Engineer: What is the target?

Analyst: It is RnpM, an RNase P modulator from Ezakiella, possibly just one domain of the protein. The site spans strands, loops and a helical stretch. Structures and outcomes here are computed predictions, unverified by measurement.

Engineer: The target sequence is: MTKTKKEVLRTCIVCRKQFLKEDLIRVVRTADSLVVVDNTGKINGRGAYISKNEDVINDKNLRFRIQNALKVKFSDEEFEKLLSDIKEGAMLE

The starting binder, a nanobody, is: QVQLQESGGGLVQPGGSLRLSCAASGSTIKDYQTGWYRQPPGKQREWVATITRRGYTAYADSVKGRFAISRDNAKNTVYLQMNDLKPEDTAVYYCNAYRGGNNSWGQGTQVTVSS

Predicted complex (target, then binder):
């Protein structure tokens, strides 16, 4: 049975291709400027979407693209923690 | 397969406090990003607070400064301390745990803030 409701699409900030929202990892800058993985789609803040593809998640420019999209700057420690959470959400080993 | 059970809800006067507990079983909660969500009467479920696997916390604007999320790994439990409660905080509160792309939810606990 073909679904009658339109699926929601979002653009990956790395590869610039569109995916179903459920096939993406949303990262969000909260009001405290902490960036977290938004696992429910309900966390308030400016968001950016990242494909679960390993090549995208391991892209050397990922940090820069997230920083630009969310208008934040990470320390190395902050980004490493976020990247760990992104990989966990994408089920990468 | 973590199972979550919320408790601590109830009826409280405006300005009062409650502490919600989310007891986890079947897995170790420290390995999860966890959070609290709420569903006010007639509204969609909305985000309240998150604690990351590394212990960083974030809050919705409407609760910042009044609510505090915390995690006790020894008790395998996540808490939401709610202070200075307001009628608009009335909702069913749900605990969420996220790992490996999967969300687990508790059954919810009712918080009612009323005179």
């Amino acid at each position: 049975m073909t679904k009658t409701k339109k699926e929601v699409l979002r653009t990956c900030i790395v590869c610039r291709k569109q995916f179903l929202k459920e096939d993406l990892i949303r990262v969000v800058r909260t009001a405290d400027s902490l960036v977290v993985v938004d696992n429910t789609g309900k966390i308030n803040g400016r968001g950016a979407y990242i494909s679960k593809n390993e090549d995208v998640i391991n892209d050397k420019n990922l940090r820069f693209r997230i920083q630009n999209a969310l208008k934040v700057k990470f320390s190395d420690e902050e980004f490493e923690k976020l990247l760990s959470d992104i990989k966990e959400g994408a089920m990468l080993e | 397969q973590v199972q979550l059970q919320e408790s601590g809800g109830g009826l409280v006067q405006p300005g009062g406090s409650l502490r919600l507990s989310c007891a986890a079983s079947g897995s170790t909660i420290k390995d999860y990003q966890t959070g609290w969500y709420r569903q006010p009467p007639g509204k969609q479920r909305e985000w309240v607070a998150t604690i990351t696997r590394r212990g960083y916390t974030a809050y919705a604007d409407s609760v910042k400064g009044r609510f505090a999320i915390s995690r006790d790994n020894a008790k395998n439990t996540v808490y939401l301390q709610m202070n200075d409660l307001k009628p608009e905080d009335t909702a069913v509160y749900y605990c969420n745990a996220y790992r490996g792309g999967n969300n687990s939810w508790g059954q919810g606990t009712q918080v009612t803030v009323s005179s």

With each chain numbered sequentially, not by an antibody scheme, how do they meet?

Analyst: The binder's CDR2 faces the target's Leu34 and helical Lys81, Ser84, Asp85 and Glu88. CDR3 reaches Asn39 and Glu88, CDR1 bonds to Val37 and Asn39, and the framework covers Thr40 and Lys42 to Asn44. This design is our first reference, the best so far against which a trial is compared.

Engineer: Does the first trial, T50M+Y98L, hurt binding?

Analyst: Yes, it is predicted to hurt badly, leaving no reliable pose. The binder's Thr50 in CDR2 only grazes the target's Ile43, while Tyr98 in CDR3 rests on Asn39 and Gly89. Methionine adds bulk and leucine removes a polar aromatic ring; either could be responsible.

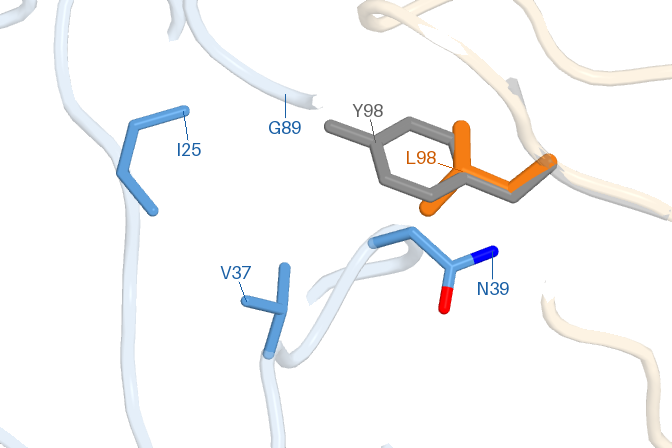
Y98L is overlaid on the reference pose near Val37, Asn39 and Gly89, with the old side chain gray, the new one orange and target residues blue. Here and below, any dashes link polar atoms that lie close in one sampled model; the text goes by what most predictions agree on, which may be fewer bonds.

Engineer: Does R99G+N102G, both in CDR3, sacrifice binding strength?

Analyst: Yes, predicted strength drops. The binder's Arg99 has a salt bridge to the target's Glu88, which glycine hardly reaches; position 102 has no steady contact either way. The pose shifts, giving Arg54 new bonds but pulling framework Tyr37 off the target's Thr40 and Lys42. Two glycines may loosen the loop.

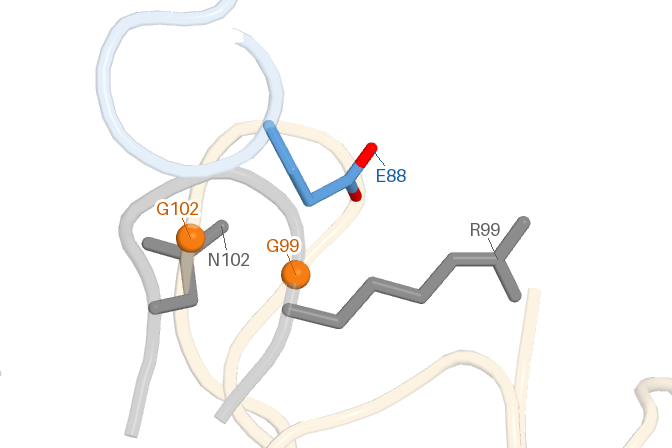
R99G+N102G is shown with the target's Glu88.

Engineer: Would Q33S+Y59A+Y98F outcompete the reference?

Analyst: No, it would plausibly lose by far, as no convincing complex is predicted. The binder's Gln33 in CDR1 hydrogen-bonds to the target's Val37 backbone and Asn39, and serine may be too short for that. Tyr98 also loses its hydroxyl, and Tyr59 in CDR2, which brushes the target's Asp32, loses its ring. The effects cannot be separated.

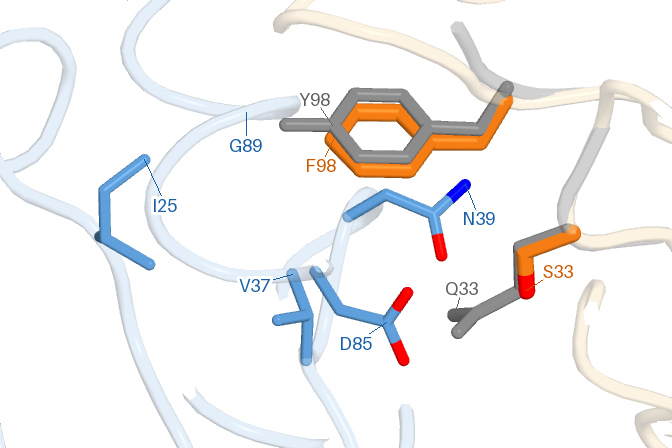
Y98F and Q33S are overlaid on the reference pose near Val37, Asn39 and Asp85.

Engineer: Does R53H+N103D hurt binding?

Analyst: Yes, severely in the prediction, with no dependable pose. The binder's Arg53 bonds to the target's Ser84, pairs with Asp85 and lies against Glu88; histidine is shorter and mostly neutral. Asn103 in CDR3 bonds to the target's Asn39, and aspartate changes its bonding options. Either loss could matter.

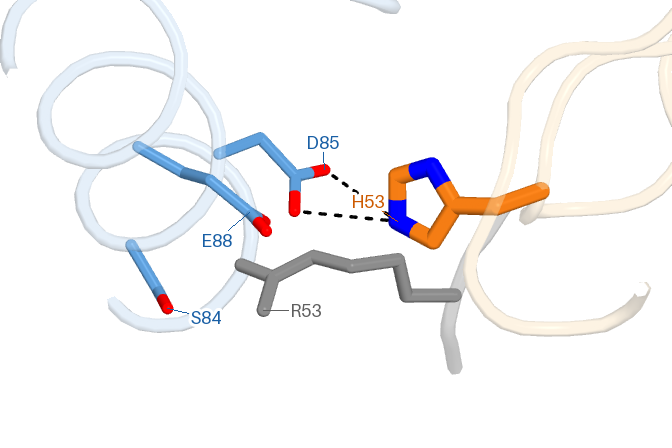
R53H is shown with Ser84, Asp85 and Glu88.

Engineer: Does R54D+Y59L, in CDR2, sacrifice strength?

Analyst: Yes, the expected loss is large, and the binder finds no clear placement. Its Arg54 lies along the target's Lys81. Aspartate might seem to suit lysine, but it is short and brings negative charge toward Asp85. The loss of Tyr59 beside the target's Asp32 may also contribute.

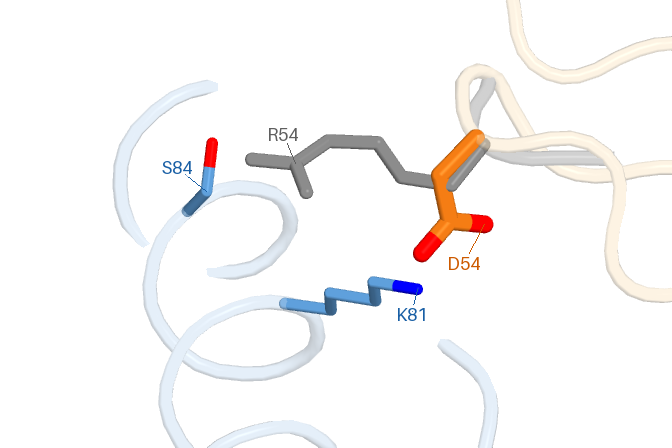
R54D is overlaid on the reference pose near Lys81 and Ser84.

Engineer: Would N103D alone outcompete the reference?

Analyst: No, it is predicted to lose heavily, without a settled pose. The binder's Asn103 bonds to both backbone and side chain of the target's Asn39. Aspartate has a similar shape but is charged and cannot donate a side-chain hydrogen bond, which probably matters here. This swap could explain the earlier R53H+N103D result, leaving histidine's effect unknown.

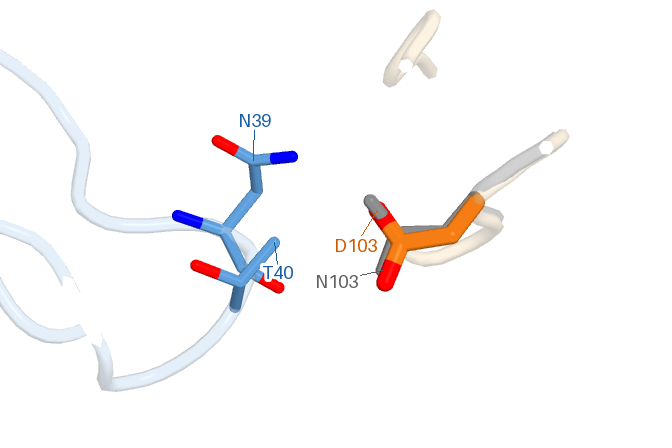
N103D is overlaid on the reference pose near Asn39 and Thr40.

Engineer: Does R53E hurt binding?

Analyst: Yes, modelled binding suffers greatly, and no credible pose emerges. Glutamate replaces the binder's salt bridge to Asp85 with a negative charge facing both Asp85 and Glu88. Repulsion from that acidic patch is the likely cause.

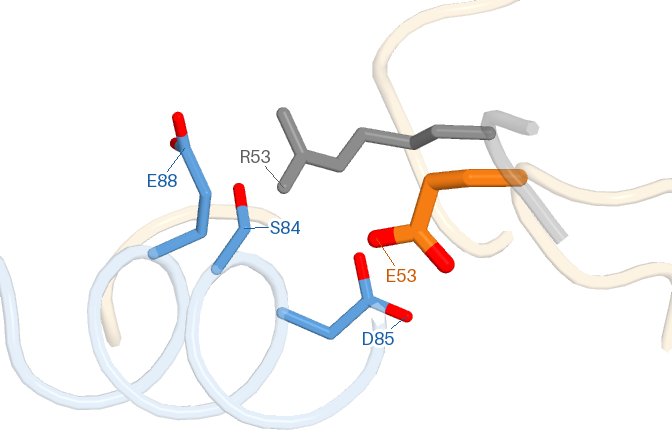
R53E is shown with Ser84, Asp85 and Glu88.

Engineer: Does G100P sacrifice strength?

Analyst: Yes, a great deal by prediction, with the pose left unresolved. The binder's Gly100 in CDR3 bonds through its backbone to the target's Glu88. Proline lacks a backbone NH and restricts the loop's shape, and either could disrupt that fit.

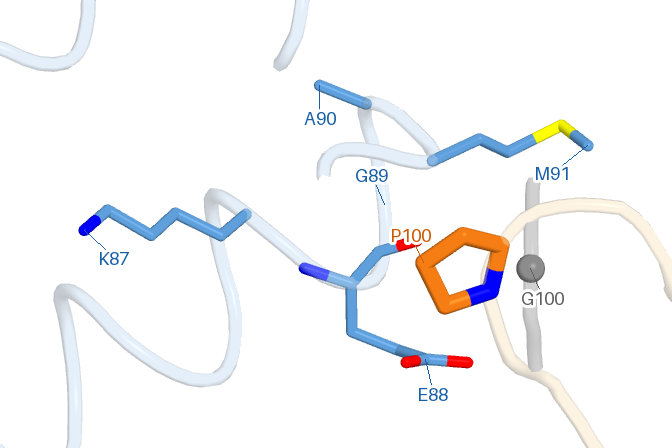
G100P is overlaid on the reference pose near Glu88, Gly89 and Met91.

Engineer: Would R54Y+G101R outcompete the reference?

Analyst: Yes, the predictions suggest it would. The binder's Tyr54 keeps the packing on the target's Lys81, and Arg101 lies against Met91, which glycine only skims. Tyr98 gains contact with Val37, though Gln33 and Arg53 give up some contacts. Added packing may explain the gain, but neither swap can take sole credit. Both enter the reference.

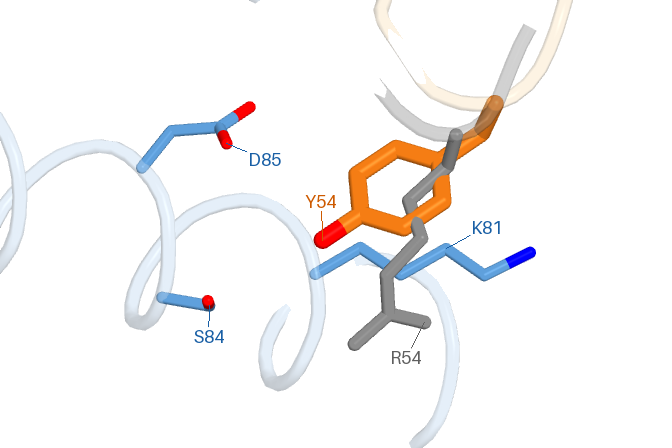
R54Y is shown with Lys81, Ser84 and Asp85.

Engineer: Does Y54L hurt binding?

Analyst: Yes, it is computed to hurt greatly, leaving no trustworthy pose. The binder's tyrosine, like arginine before it, packs on the target's Lys81. Both have reach and a polar tip, which may suit this charged helix better than a short, purely hydrophobic branch.

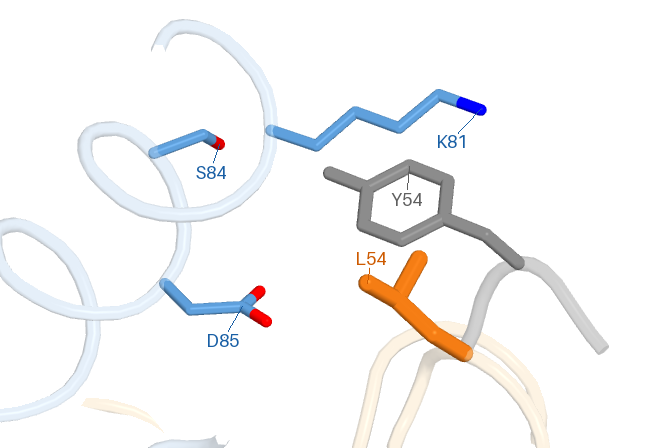
Y54L is shown with Lys81, Ser84 and Asp85.

Engineer: Does A58K sacrifice strength?

Analyst: Yes, predicted strength falls sharply, and no firm pose remains. The binder's Ala58 in CDR2 sits against the target's Thr30. There is probably too little room for lysine, even with the target's Asp32 nearby to attract it.

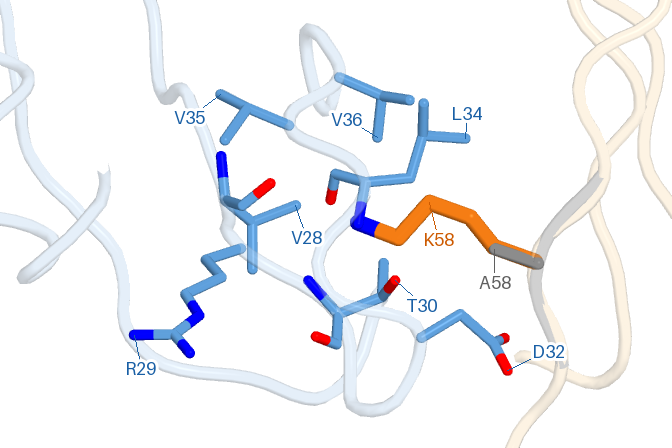
A58K is overlaid on the reference pose near Thr30, Asp32 and Leu34.

Engineer: Would R101L outcompete the reference?

Analyst: No, it would plausibly lose by a wide margin, with no reliable complex predicted. The binder's Arg101 packs on the target's Met91, which sounds suitable for leucine. Arginine's flexibility or charge may matter, but glycine also allows a pose, so the contacts don't fully explain this.

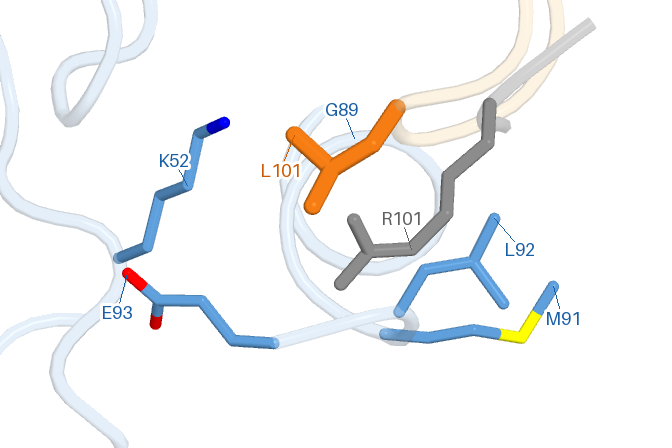
R101L is shown with Met91, Leu92 and Glu93.

Engineer: Does Y54I+Y59K+N96H hurt binding?

Analyst: Yes, the predicted harm is large, although a pose survives. The binder's Ile54 packs on the target's Val36 instead of Lys81, and Tyr56 loses its bond to Lys81. Lys59 makes no steady contact, and His96 in CDR3 merely grazes Asn39, where asparagine forms a hydrogen bond. Both the helix and that loop seem less well held, with no single swap clearly to blame.

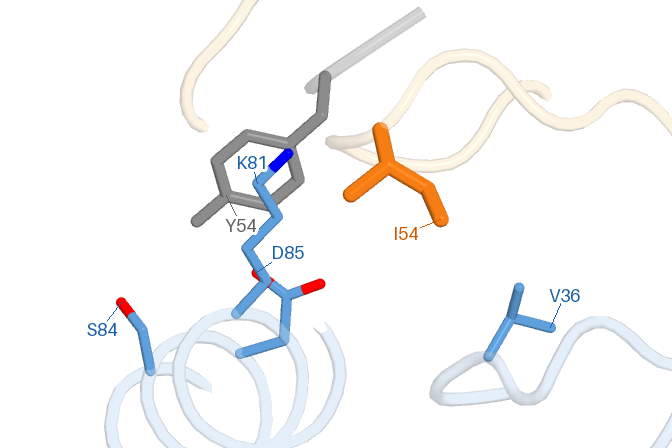
Y54I is shown with Val36, Lys81 and Asp85.

Engineer: Does T52P+Y56L+G100R sacrifice strength?

Analyst: No, predicted strength is about preserved. The binder's Arg100 gains salt bridges to the target's Glu88 and Glu93, a backbone bond to Glu88 and packing on Met91. In CDR2, Leu56 keeps Leu34 but loses Lys81, while position 52 remains marginal. Gains and losses may cancel, and the reference stays.

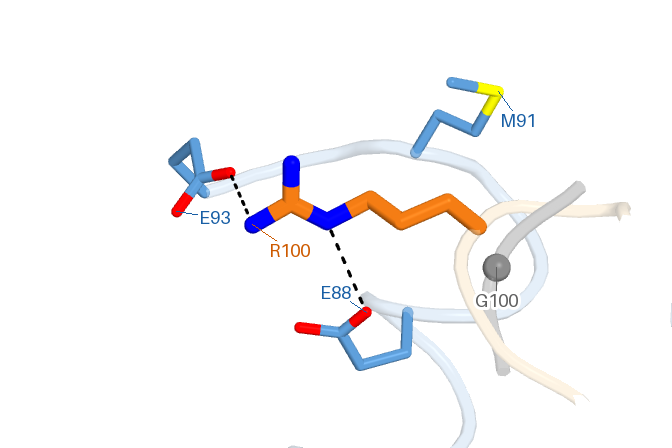
G100R is shown with Glu88, Met91 and Glu93.

Engineer: Would R99F outcompete the reference?

Analyst: Yes, it is predicted to win. The binder's Arg99 both packs on and pairs with the target's Glu88; phenylalanine keeps only the packing. So the salt bridge appears dispensable, and a ring may cover the glutamate's carbon chain better. Phe99 joins the reference.

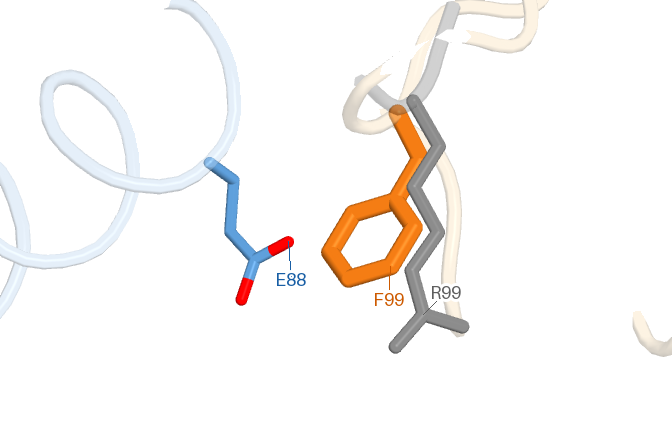
R99F is shown with Glu88.

Engineer: Does Y56D+N102R hurt binding?

Analyst: No, predicted binding is essentially unchanged. The binder's Asp56 still touches the target's Leu34 but lacks tyrosine's bond to Lys81, and Arg102 just brushes Glu93. Tyr98 gains bonds to the Val37 and Asp38 backbone, while Asn103 loses one to Asn39 and framework Arg45 loses one to Lys42. It looks like an even trade, so neither swap is kept here.

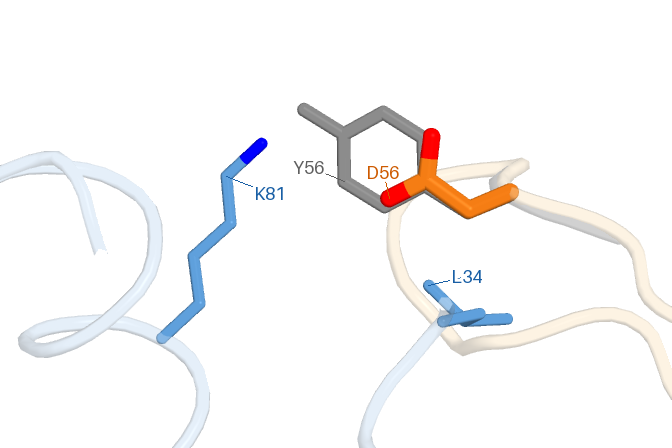
Y56D is shown with Leu34 and Lys81.

Engineer: Does N102R alone sacrifice strength?

Analyst: Yes, modelled strength declines. Neither asparagine nor arginine holds a steady target contact here, and the binder's Arg45 again loses its backbone bond to Lys42. Comparison with the previous trial suggests that Asp56 offsets this cost.

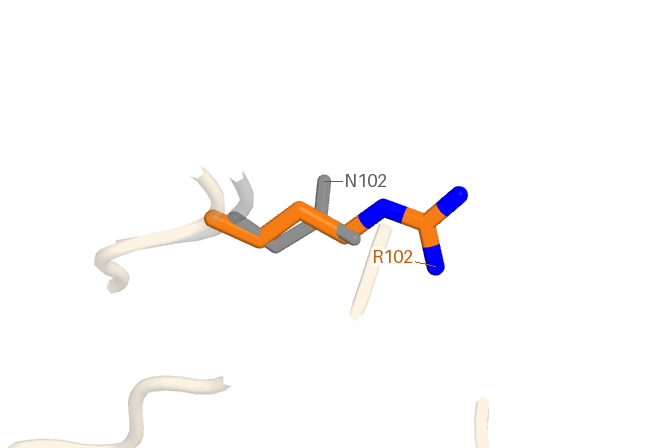
N102R is shown with no target residue close enough to draw.

Engineer: Would Y56D+Y98Q+N102R outcompete the reference?

Analyst: Yes, plausibly it would, going by the prediction. The binder's Gln98 hydrogen-bonds to the backbone of the target's Val37 and Asn39, where the reference's tyrosine only packs. Arg102 now forms a salt bridge with Glu93 and a backbone bond to Asn39, and Asp56 stays on Leu34. Since Y56D+N102R only ties, Y98Q makes the difference in this setting, perhaps by seating CDR3 so that Arg102 can engage. All three are kept.

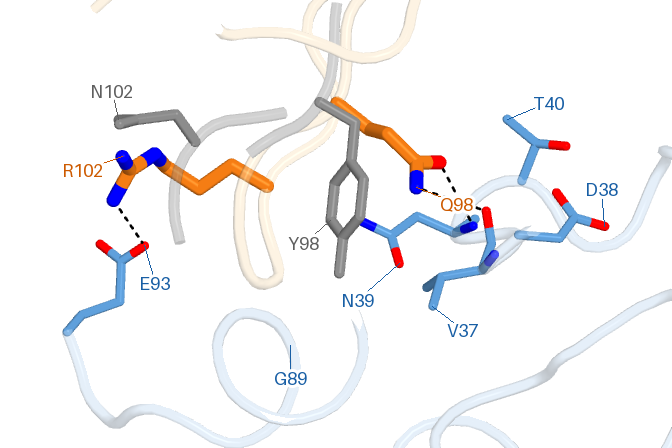
Y98Q and N102R are shown with Val37, Asn39 and Glu93.

Engineer: Does T50D+T57V+Q98N hurt binding?

Analyst: Yes, the predicted damage is severe, with no secure pose. Asparagine at the binder's position 98 may be too short for glutamine's backbone bonds. But Asp50 also puts a charge near the target's Ile43, and Val57 removes a CDR2 hydroxyl near Asp32 and Leu34, so the cause is uncertain.

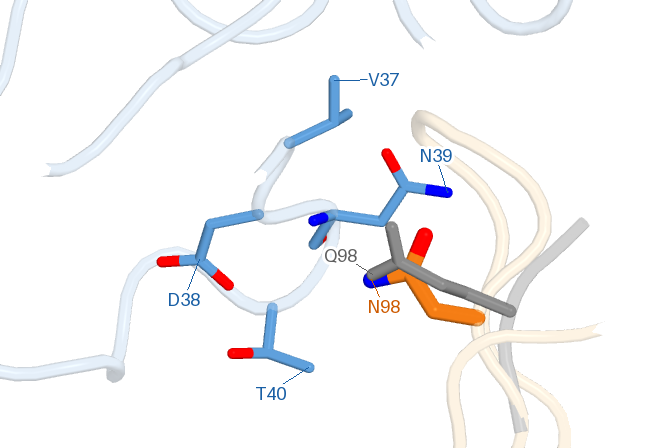
Q98N is overlaid on the reference pose near Val37, Asp38 and Asn39.

Engineer: Which design comes out best?

Analyst: The one carrying R54Y+Y56D+Y98Q+R99F+G101R+N102R. It is predicted to bind far better than the start, with a confidently modelled interface. Its sequence is: QVQLQESGGGLVQPGGSLRLSCAASGSTIKDYQTGWYRQPPGKQREWVATITRYGDTAYADSVKGRFAISRDNAKNTVYLQMNDLKPEDTAVYYCNAQFGRRNSWGQGTQVTVSS

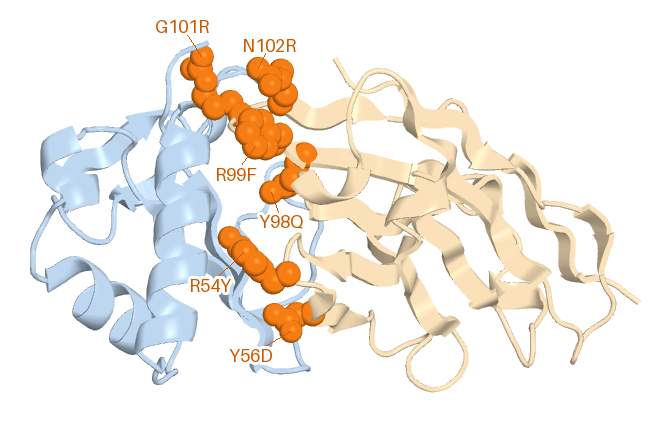
The final complex shows the target in pale blue, the binder in pale orange and the side chains that differ from the start as orange spheres.

Engineer: What does this target want from a binder?

Analyst: The predictions favor neutral hydrogen-bonding side chains at the target's Val37 to Asn39 stretch, supplied by the binder's Gln33, Gln98 and Asn103. At the helix, they favor Arg53 facing Asp85 and Glu88, Tyr54 packing on Lys81 and bonding to Asp85, and the Phe99 ring on Glu88. Toward the target's tail, Arg101 packs on Gly89 and Leu92, despite a like charge from Lys52, and Arg102 reaches Glu93 when accompanied by Asp56 and Gln98. The binder's small Ala58 fits against Thr30, and its framework Tyr37, Trp47 and Trp105 cover Thr40 and Lys42 to Asn44.

They disfavor acids at binder positions 53 and 103, leucine at 54 or 101, lysine at 58, proline at 100, and arginine at 102 without its supporting swaps.